# Reading an antibody interface with an antitoxin

The target is an antitoxin, possibly a single domain of it: MNADDRIVIDAKILTGKPVIRGTRLAVEFVLDLLAQGWSEQQILEQYPGLTHEDILACLRYAAELLKSERVYPVGV

The starting binder is an antibody Fv: VH: QVQLQESGAGLVKPSETLSLTCGVAGGSISGYRWSWIRQPPGKGLEWIGEILNARVTNYNPSLKSRVTISVDTSKSQFSLKLSSVTAADTAVYYCARSNFDDVASPDLDYWGQGTLVTVSS VL: DIQMTQSPSILSASVGDRVTITCRASQSIYGMLAWYQQKPGKAPTLVIYQATTLQSGVPSRFSGTESGTEFTLTISSLQPDDFATYYCQQIMLVYATFGQGTKLEIK

The two are predicted to dock like this:
């Protein structure tokens, strides 16, 4: 659960995937658009209900997951 | 209660431009996504394109080079132009509205009645 | 380019039957799928949006499911009014794509 209040998890929405509050738009979908080379401006134009702060919240959510998820190197 | 109605010439000659207008009654044209869809006789639905915020257009890649969608907010209308038509463009043409309040909703919640456009010599 | 493949193309069934129509997306569409019903000579009408949400005024015998890239429309007890052609639609990327349709016919 993101303390930012912009990212919510509801079992009824996309089987509990993190979404932007007030939408069914998954955090991972927004990140996938950015990874495909979309700019924030392109995203906001195509999804005008979103804000700059919503996109930052998706990035912060992913960053916090990475900070809490450790992958330990396996020695040969 | 929002109502949509297509209008325009029902017969278009090959190589000319198909031009249709969708009138919007009972609601605002602002703040929505406005779509054109077509259906050749006896065949399935084909999405043509959309316009949102009277500025941003998205078109079916197979039609993109021939399609223009525009909005006239003063008349509460949006329009389709399809250039260089052939017999393959004969279809029933529908206008539709997509709900804007849910940015992730792919629903076309209001449709016009449809208008048949025939491309014939 | 996202392709939507519906199956079957034609489904013959009787009143009271449970029927299931399937739509498969060529890639992940994050639940951005709608189902439409179309009767001959009429415009399509929205049945299900967001893959699983029933449109207002649609009978509760209609339901939608999603699992990965596979989506279903189920009618739990087929009524005479339900014989029609059904289309799925995605609108995830910058354009929408319809499935090719499923004609539901009386057996």
């Amino acid at each position: 659960m993101n303390a930012d209040d912009r990212i919510v998890i509801d079992a009824k929405i996309l089987t509990g995937k993190p979404v932007i509050r007030g939408t069914r738009l998954a955090v991972e979908f927004v990140l996938d658009l950015l990874a495909q080379g979309w700019s924030e401006q392109q995203i906001l134009e195509q999804y005008p209900g979103l804000t700059h702060e919503d996109i930052l919240a998706c990035l912060r959510y992913a960053a916090e997951l990475l900070k809490s998820e450790r992958v330990y190197p396996v020695g040969v | 209660q929002v109502q949509l109605q297509e209008s325009g010439a029902g017969l278009v000659k090959p190589s000319e431009t198909l031009s249709l207008t969708c009138g919007v009654a009972g609601g605002s044209i602002s703040g929505y996504r406005w779509s054109w869809i077509r259906q050749p006789p006896g065949k399935g639905l084909e999405w043509i394109g959309e316009i949102l915020n009277a500025r941003v257009t998205n078109y079916n890649p197979s039609l993109k080079s021939r399609v223009t969608i525009s909005v006239d907010t003063s008349k509460s209308q949006f329009s389709l132009k399809l250039s260089s038509v052939t017999a393959a463009d004969t279809a029933v043409y529908y206008c539709a509205r997509s709900n804007f309040d849910d940015v992730a909703s792919p629903d076309l919640d209001y449709w016009g009645q449809g208008t048949l456009v025939t491309v014939s010599s | 380019d996202i392709q939507m493949t519906q199956s079957p193309s034609i489904l013959s069934a009787s009143v009271g039957d449970r029927v299931t129509i399937t739509c498969r997306a060529s890639q992940s569409i994050y639940g951005m799928l709608a189902w439409y019903q179309q009767k001959p000579g009429k415009a399509p009408t929205l049945v299900i949006y967001q893959a699983t949400t029933l449109q207002s005024g649609v009978p509760s015998r209609f339901s939608g499911t999603e699992s990965g890239t596979e989506f279903t429309l189920t009618i739990s007890s087929l009524q005479p009014d339900d014989f029609a052609t059904y289309y799925c639609q995605q609108i995830m990327l910058v354009y929408a794509t319809f499935g090719q349709g499923t004609k539901l016919e009386i057996k």

Binder residues carry H: or L: for the heavy or light chain, and target residues have no prefix. Numbering is sequential along each chain.

The site combines a hydrophobic surface (Leu25, Phe29, Trp38, Tyr47, Pro48) with polar and charged residues (Arg24, Glu28, Asp32, Glu45, Gln46). At the start, the light chain covers Phe29 and Trp38 and hydrogen-bonds to Arg24, while the heavy chain bonds to Gln46 and rests against Pro48. All structures and outcomes here are computed, and none is measured in a laboratory.

## Around Phe29, Arg24 and Gln46

L:M32L + L:Q50D leaves predicted binding essentially unchanged. Leucine rests on Phe29 as methionine does. Aspartate trades the glutamine's hydrogen bonds to Arg24 for a salt bridge, and H:Val103 loses its packing against Thr23 and Gly49. Gains and losses may cancel. The parent, meaning the best design so far, changes only when a variant improves on it.

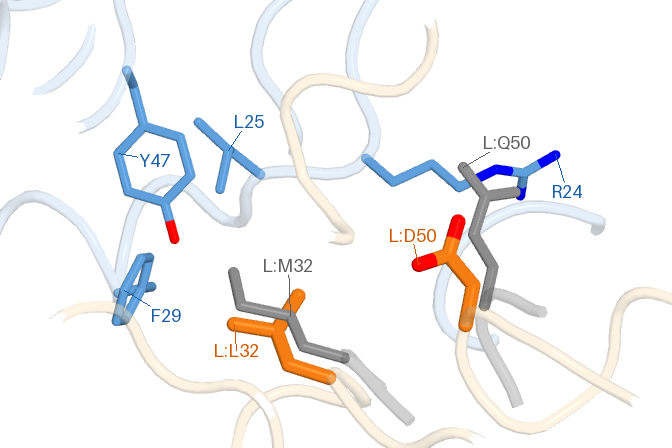
L:Q50D + L:M32L, with old side chains in gray, new ones in orange, and target residues Arg24, Leu25, Phe29 and Tyr47 in blue. Here and below, any dashes link polar atoms that lie close in one sampled model; the text goes by what most predictions agree on, which may be fewer bonds.

H:R33L + L:Y30F is a far poorer predicted binder. In the parent, H:Arg33 hydrogen-bonds to the backbone of Gln46, and L:Tyr30 lies against Glu28 and Phe29. A leucine side chain cannot make that bond, and phenylalanine lacks the tyrosine hydroxyl. The variant cannot be placed reliably on the target, and either replacement could be responsible.

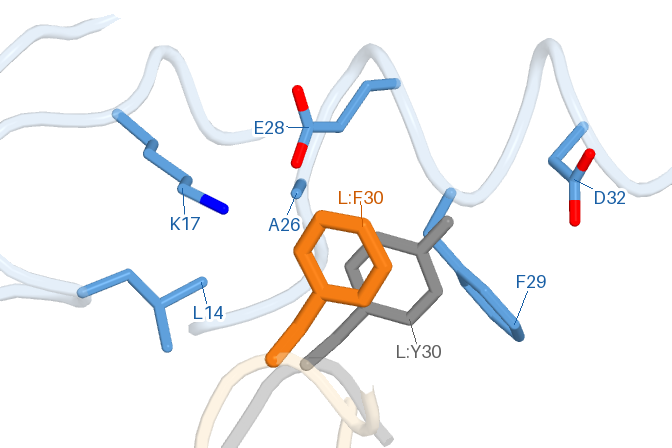
L:Y30F laid onto the parent's pose, near Glu28, Phe29 and Asp32.

With H:V56T + L:M32F, computed binding holds steady. Valine and threonine both only graze Gln46. The phenylalanine keeps the Phe29 contact and also reaches Leu25, so there seems to be room for a ring, though the pair brings no benefit.

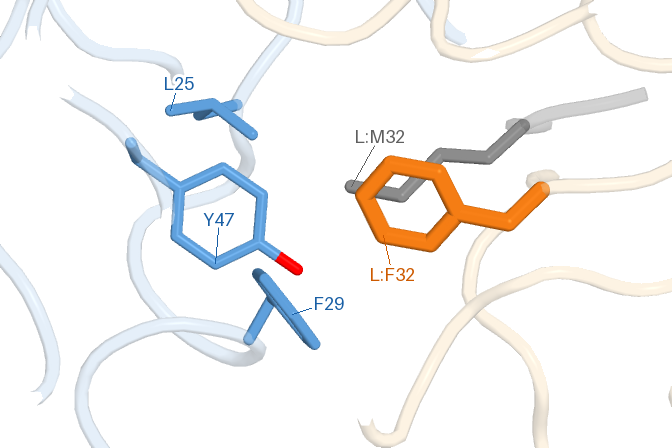
L:M32F beside Leu25, Phe29 and Tyr47.

L:M92L makes no appreciable difference to predicted binding. Leucine preserves both the packing against Phe29 and the backbone hydrogen bond to Tyr47, as suits an exchange between hydrophobic side chains of similar size.

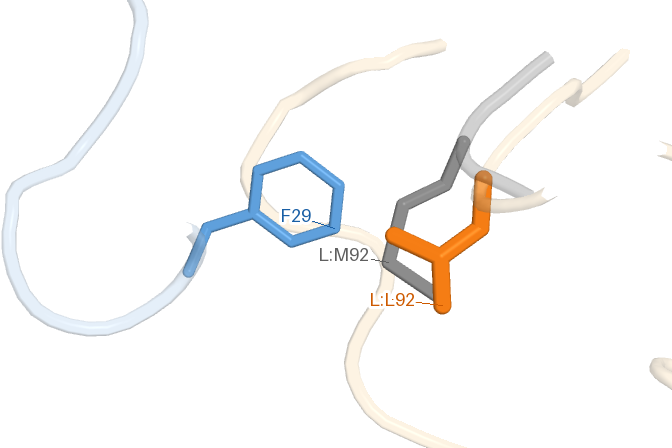
L:M92L beside Phe29.

H:N53W + L:Q50K is predicted to bind more weakly. A small residue that brushes Pro48 becomes bulky, and a hydrogen-bonding partner of Arg24 becomes positive. Crowding and charge repulsion are both plausible, but the modelled complex is too uncertain to separate them.

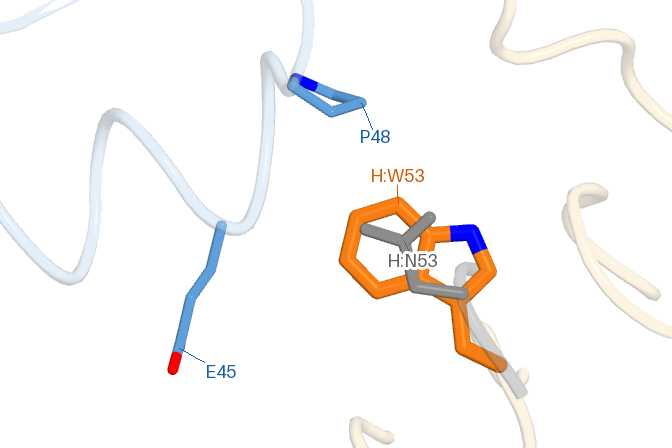
H:N53W with Glu45 and Pro48.

For H:R33Y + H:R55A, computed binding goes down sharply, and no dependable pose emerges. H:Arg55 has no lasting target contact in the parent, so losing the bond from H:Arg33 to Gln46 is the likelier cause. Removing two positive charges may also matter.

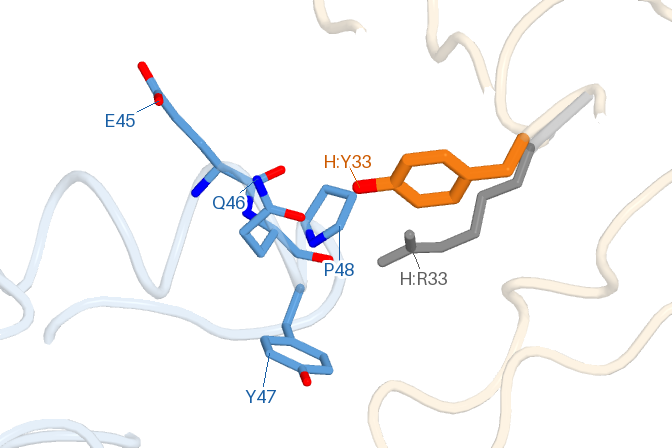
H:R33Y laid onto the parent's pose, near Glu45, Gln46, Tyr47 and Pro48.

L:T53P improves predicted binding and becomes the parent. The threonine in CDR-L2 makes no consistent contact, whereas proline lies against Arg24. In addition, L:Thr52 gains a hydrogen bond to Arg24 and L:Met32 reaches Leu25. Proline restricts the backbone, which may hold the loop in a shape that suits the arginine.

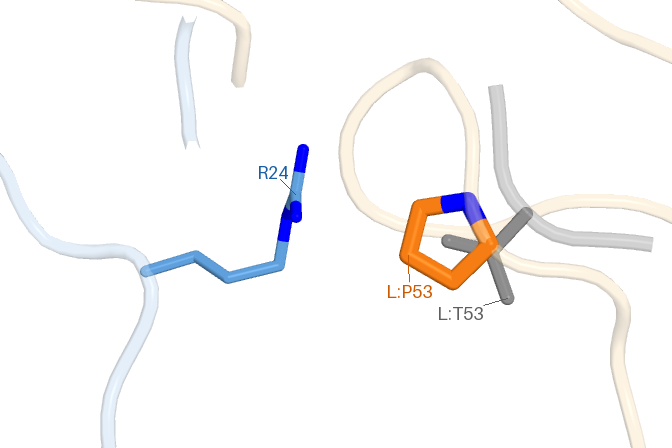
L:T53P beside Arg24.

## The heavy chain at Gln46 and CDR-L3 at Trp38

H:N58I greatly reduces predicted binding. The asparagine hydrogen-bonds to Gln46, and isoleucine has no polar side-chain group to offer. The variant's pose is unresolved, but this single replacement suggests that the polar contact is important.

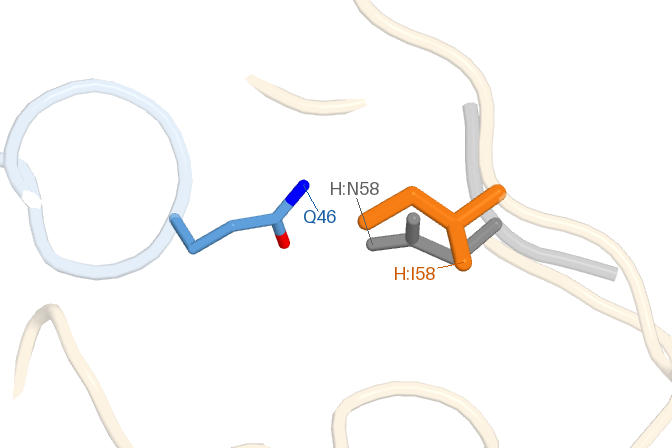
H:N58I laid onto the parent's pose, near Gln46.

H:R33W + H:A104W is predicted to bind far more weakly. It removes the arginine that bonds to Gln46 and puts a large ring where alanine meets Leu25. Two tryptophans may overfill the interface, although there is no trustworthy structure to confirm this.

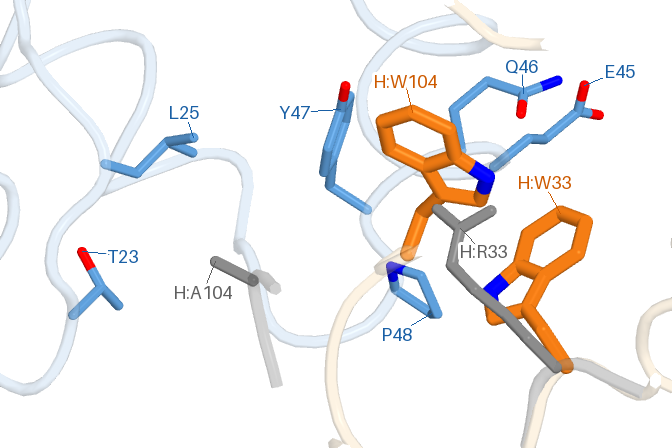
H:A104W + H:R33W laid onto the parent's pose, near Thr23, Leu25, Gln46 and Tyr47.

L:Q50D + L:V94P is about level with the parent in predicted binding and is not kept. Aspartate adds a salt bridge to Arg24 while retaining the backbone hydrogen bond. Proline only skims Trp38, where valine packs against both Trp38 and Gln46. Better charge pairing may be offset by thinner packing.

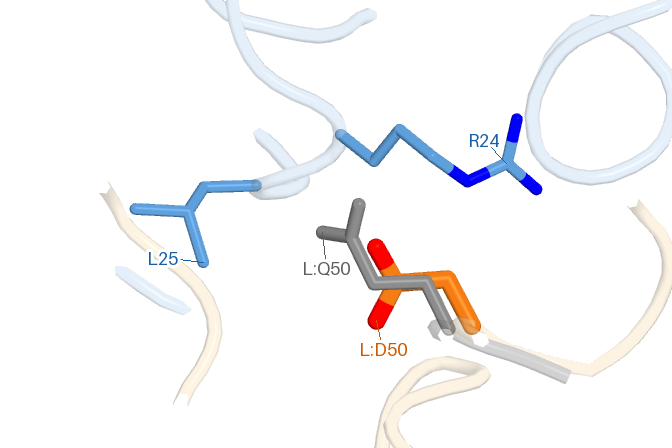
L:Q50D with Arg24 and Leu25.

With H:R33E + H:L52K, computed binding drops steeply. Glutamate reverses the arginine's charge and cannot donate a hydrogen bond to the Gln46 backbone. Lysine brings a charge to where leucine rests on Gln46 and Pro48. Either could be harmful, and the variant finds no convincing placement.

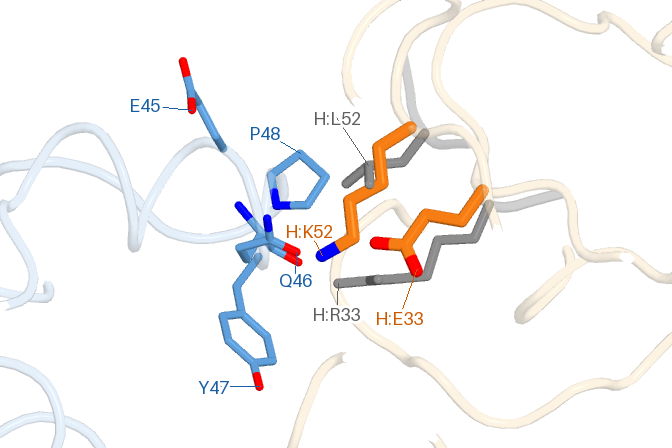
H:L52K + H:R33E laid onto the parent's pose, near Glu45, Gln46, Tyr47 and Pro48.

L:M32L + L:V94K is a better predicted binder, and both replacements are carried forward. Leucine keeps Leu25 and Phe29 but gives up Tyr47, while lysine keeps Trp38 but gives up Gln46. Lysine can lie favorably along an aromatic ring, yet the contacts do not explain the gain or show which replacement supplies it.

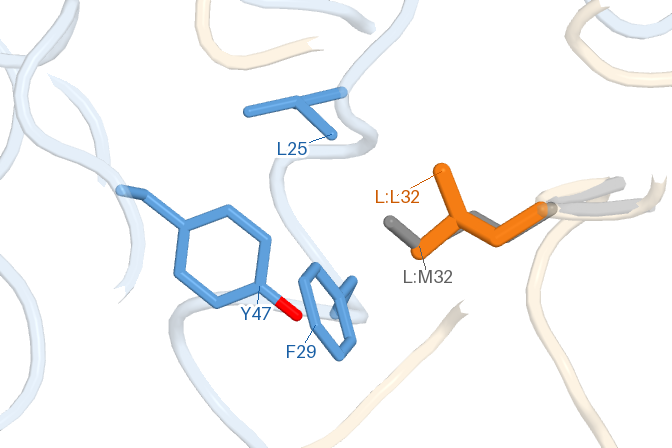
L:M32L with Leu25, Phe29 and Tyr47.

L:L93P + L:K94P is predicted to bind more tightly and becomes the parent. L:Pro93 retains the leucine's contacts with Phe29 and Trp38 and adds Gln46 and Tyr47, while L:Pro94 stays on Trp38. Proline rings pack well against aromatics, and adjacent prolines may stiffen CDR-L3. The new contacts belong to L:Pro93, but its effect is not tested alone.

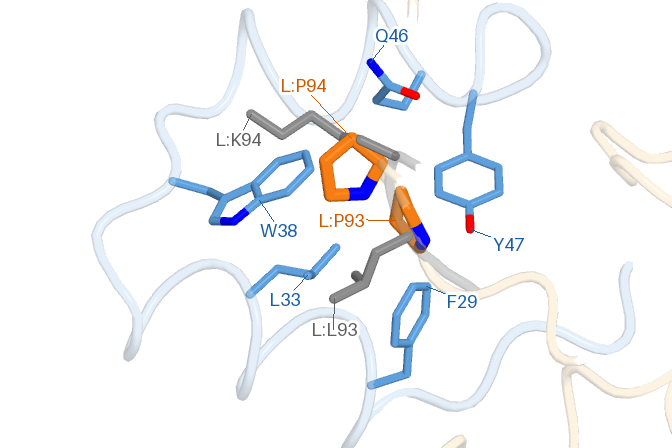
L:L93P + L:K94P among Phe29, Trp38, Gln46 and Tyr47.

## CDR-L1 and the flanks of the site

H:A104P + L:L32V strongly reduces predicted binding. Proline packs against Thr23, Leu25 and Tyr47, where the parent's alanine only brushes Tyr47 and Pro48. Valine, however, loses the leucine's contact with Phe29. Added packing in one place does not guarantee a better design.

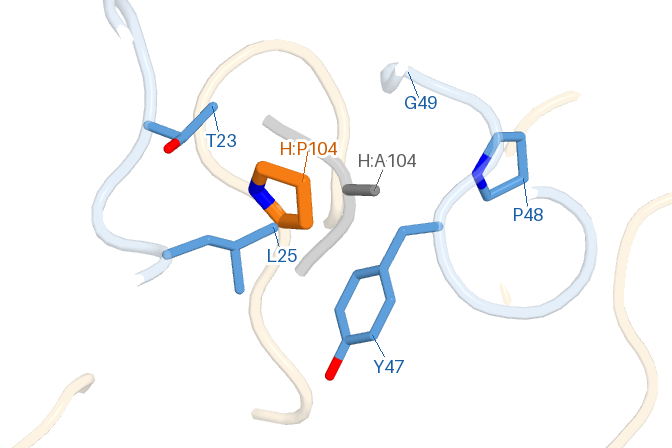
H:A104P with Thr23, Leu25, Tyr47 and Pro48.

H:L52W + L:T52R gives a much poorer predicted binder. Tryptophan settles against Glu45, which leucine only grazes, and new packing appears between H:Arg33 and Gln46 and between L:Glu66 and Leu14. Meanwhile, the threonine's hydrogen bond to Arg24 gives way to a nearby positive charge. Repulsion is a likely cause, though the tryptophan may contribute.

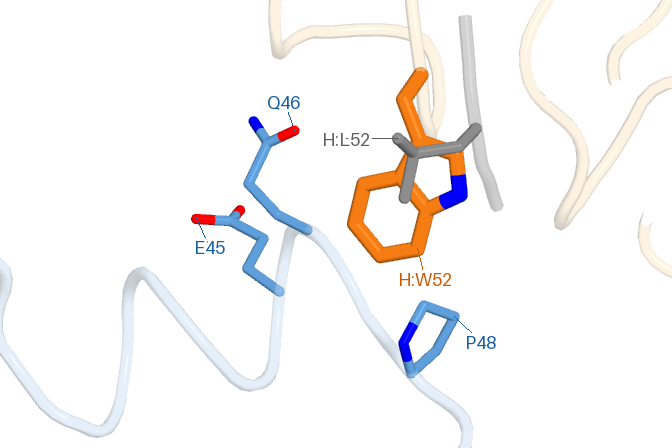
H:L52W with Glu45, Gln46 and Pro48.

With L:L32V alone, computed binding falls a long way. The Phe29 contact disappears, and a new hydrogen bond from L:Gln50 to Arg24 does not compensate. Methionine, leucine and phenylalanine all reach Phe29, so valine is probably too short. It could also account for the loss in the earlier pair, leaving the effect of H:A104P unknown.

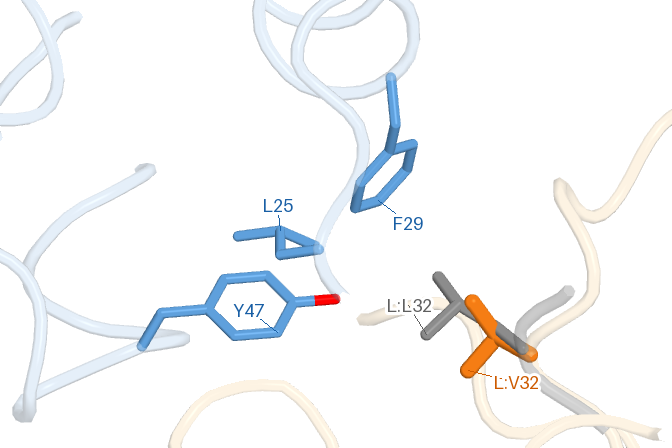
L:L32V with Leu25, Phe29 and Tyr47.

L:Y30E is predicted to bind much more weakly. In this parent, the tyrosine lies across Glu28, Phe29 and Asp32 and hydrogen-bonds to Asp32. The variant's placement is uncertain, but glutamate presumably sacrifices the ring's packing while bringing a negative charge toward two acidic residues.

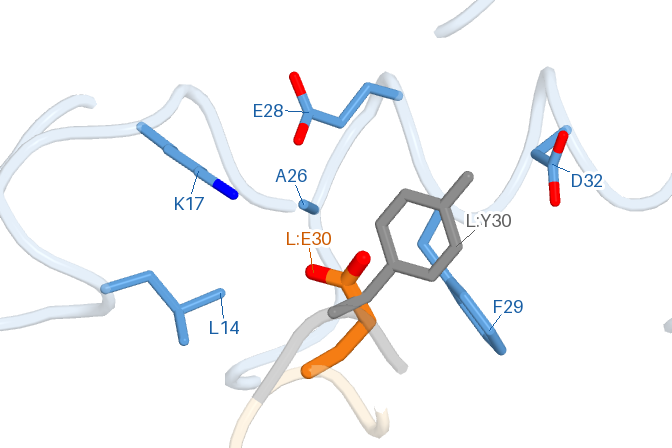
L:Y30E laid onto the parent's pose, near Glu28, Phe29 and Asp32.

## The interface as a whole

The best design carries L:M32L + L:T53P + L:L93P + L:V94P relative to the start. Its predicted binding is greatly improved, and its interface is modelled with moderate confidence.

Its sequence is: VH: QVQLQESGAGLVKPSETLSLTCGVAGGSISGYRWSWIRQPPGKGLEWIGEILNARVTNYNPSLKSRVTISVDTSKSQFSLKLSSVTAADTAVYYCARSNFDDVASPDLDYWGQGTLVTVSS VL: DIQMTQSPSILSASVGDRVTITCRASQSIYGLLAWYQQKPGKAPTLVIYQATPLQSGVPSRFSGTESGTEFTLTISSLQPDDFATYYCQQIMPPYATFGQGTKLEIK

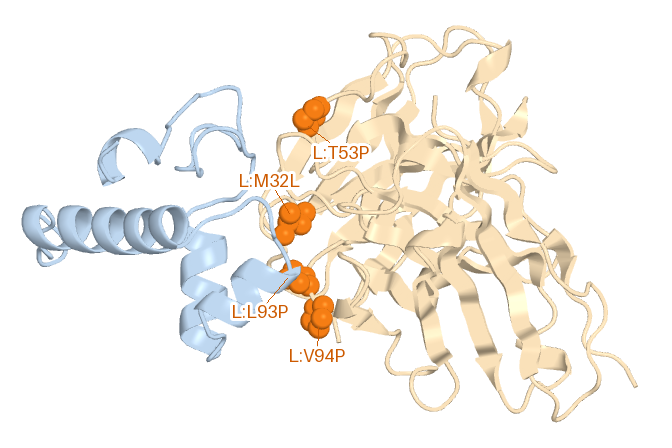
The whole complex, with the target in pale blue, the binder in pale orange, and side chains that differ from the start as orange spheres.

Around Phe29 and Trp38, the predictions favor close hydrophobic cover from the light chain. That means a side chain with the reach of L:Leu32, methionine or leucine at L:92, and the L:Pro93 and L:Pro94 pair. L:Tyr30 adds a ring against Phe29 and a hydrogen bond to Asp32. At Arg24, they favor L:Pro53 supported by the neutral polar residues L:Gln50 and L:Thr52. Variants with a salt bridge from L:50 show no net gain.

On the heavy chain, the predictions favor keeping H:Asn58 and H:Arg33 as hydrogen-bonding partners of Gln46. Every variant lacking that arginine fares far worse, although each also carries a second replacement. H:Phe100 on Pro48, H:Val103 on Thr23 and H:Val56 on Glu45 complete the modelled packing.

The clearest things to avoid are a short side chain at L:32, an acid at L:30 and a nonpolar residue at H:58. Paired replacements also argue, less directly, against positive charge beside Arg24 and against adding tryptophans to the heavy-chain contact loops.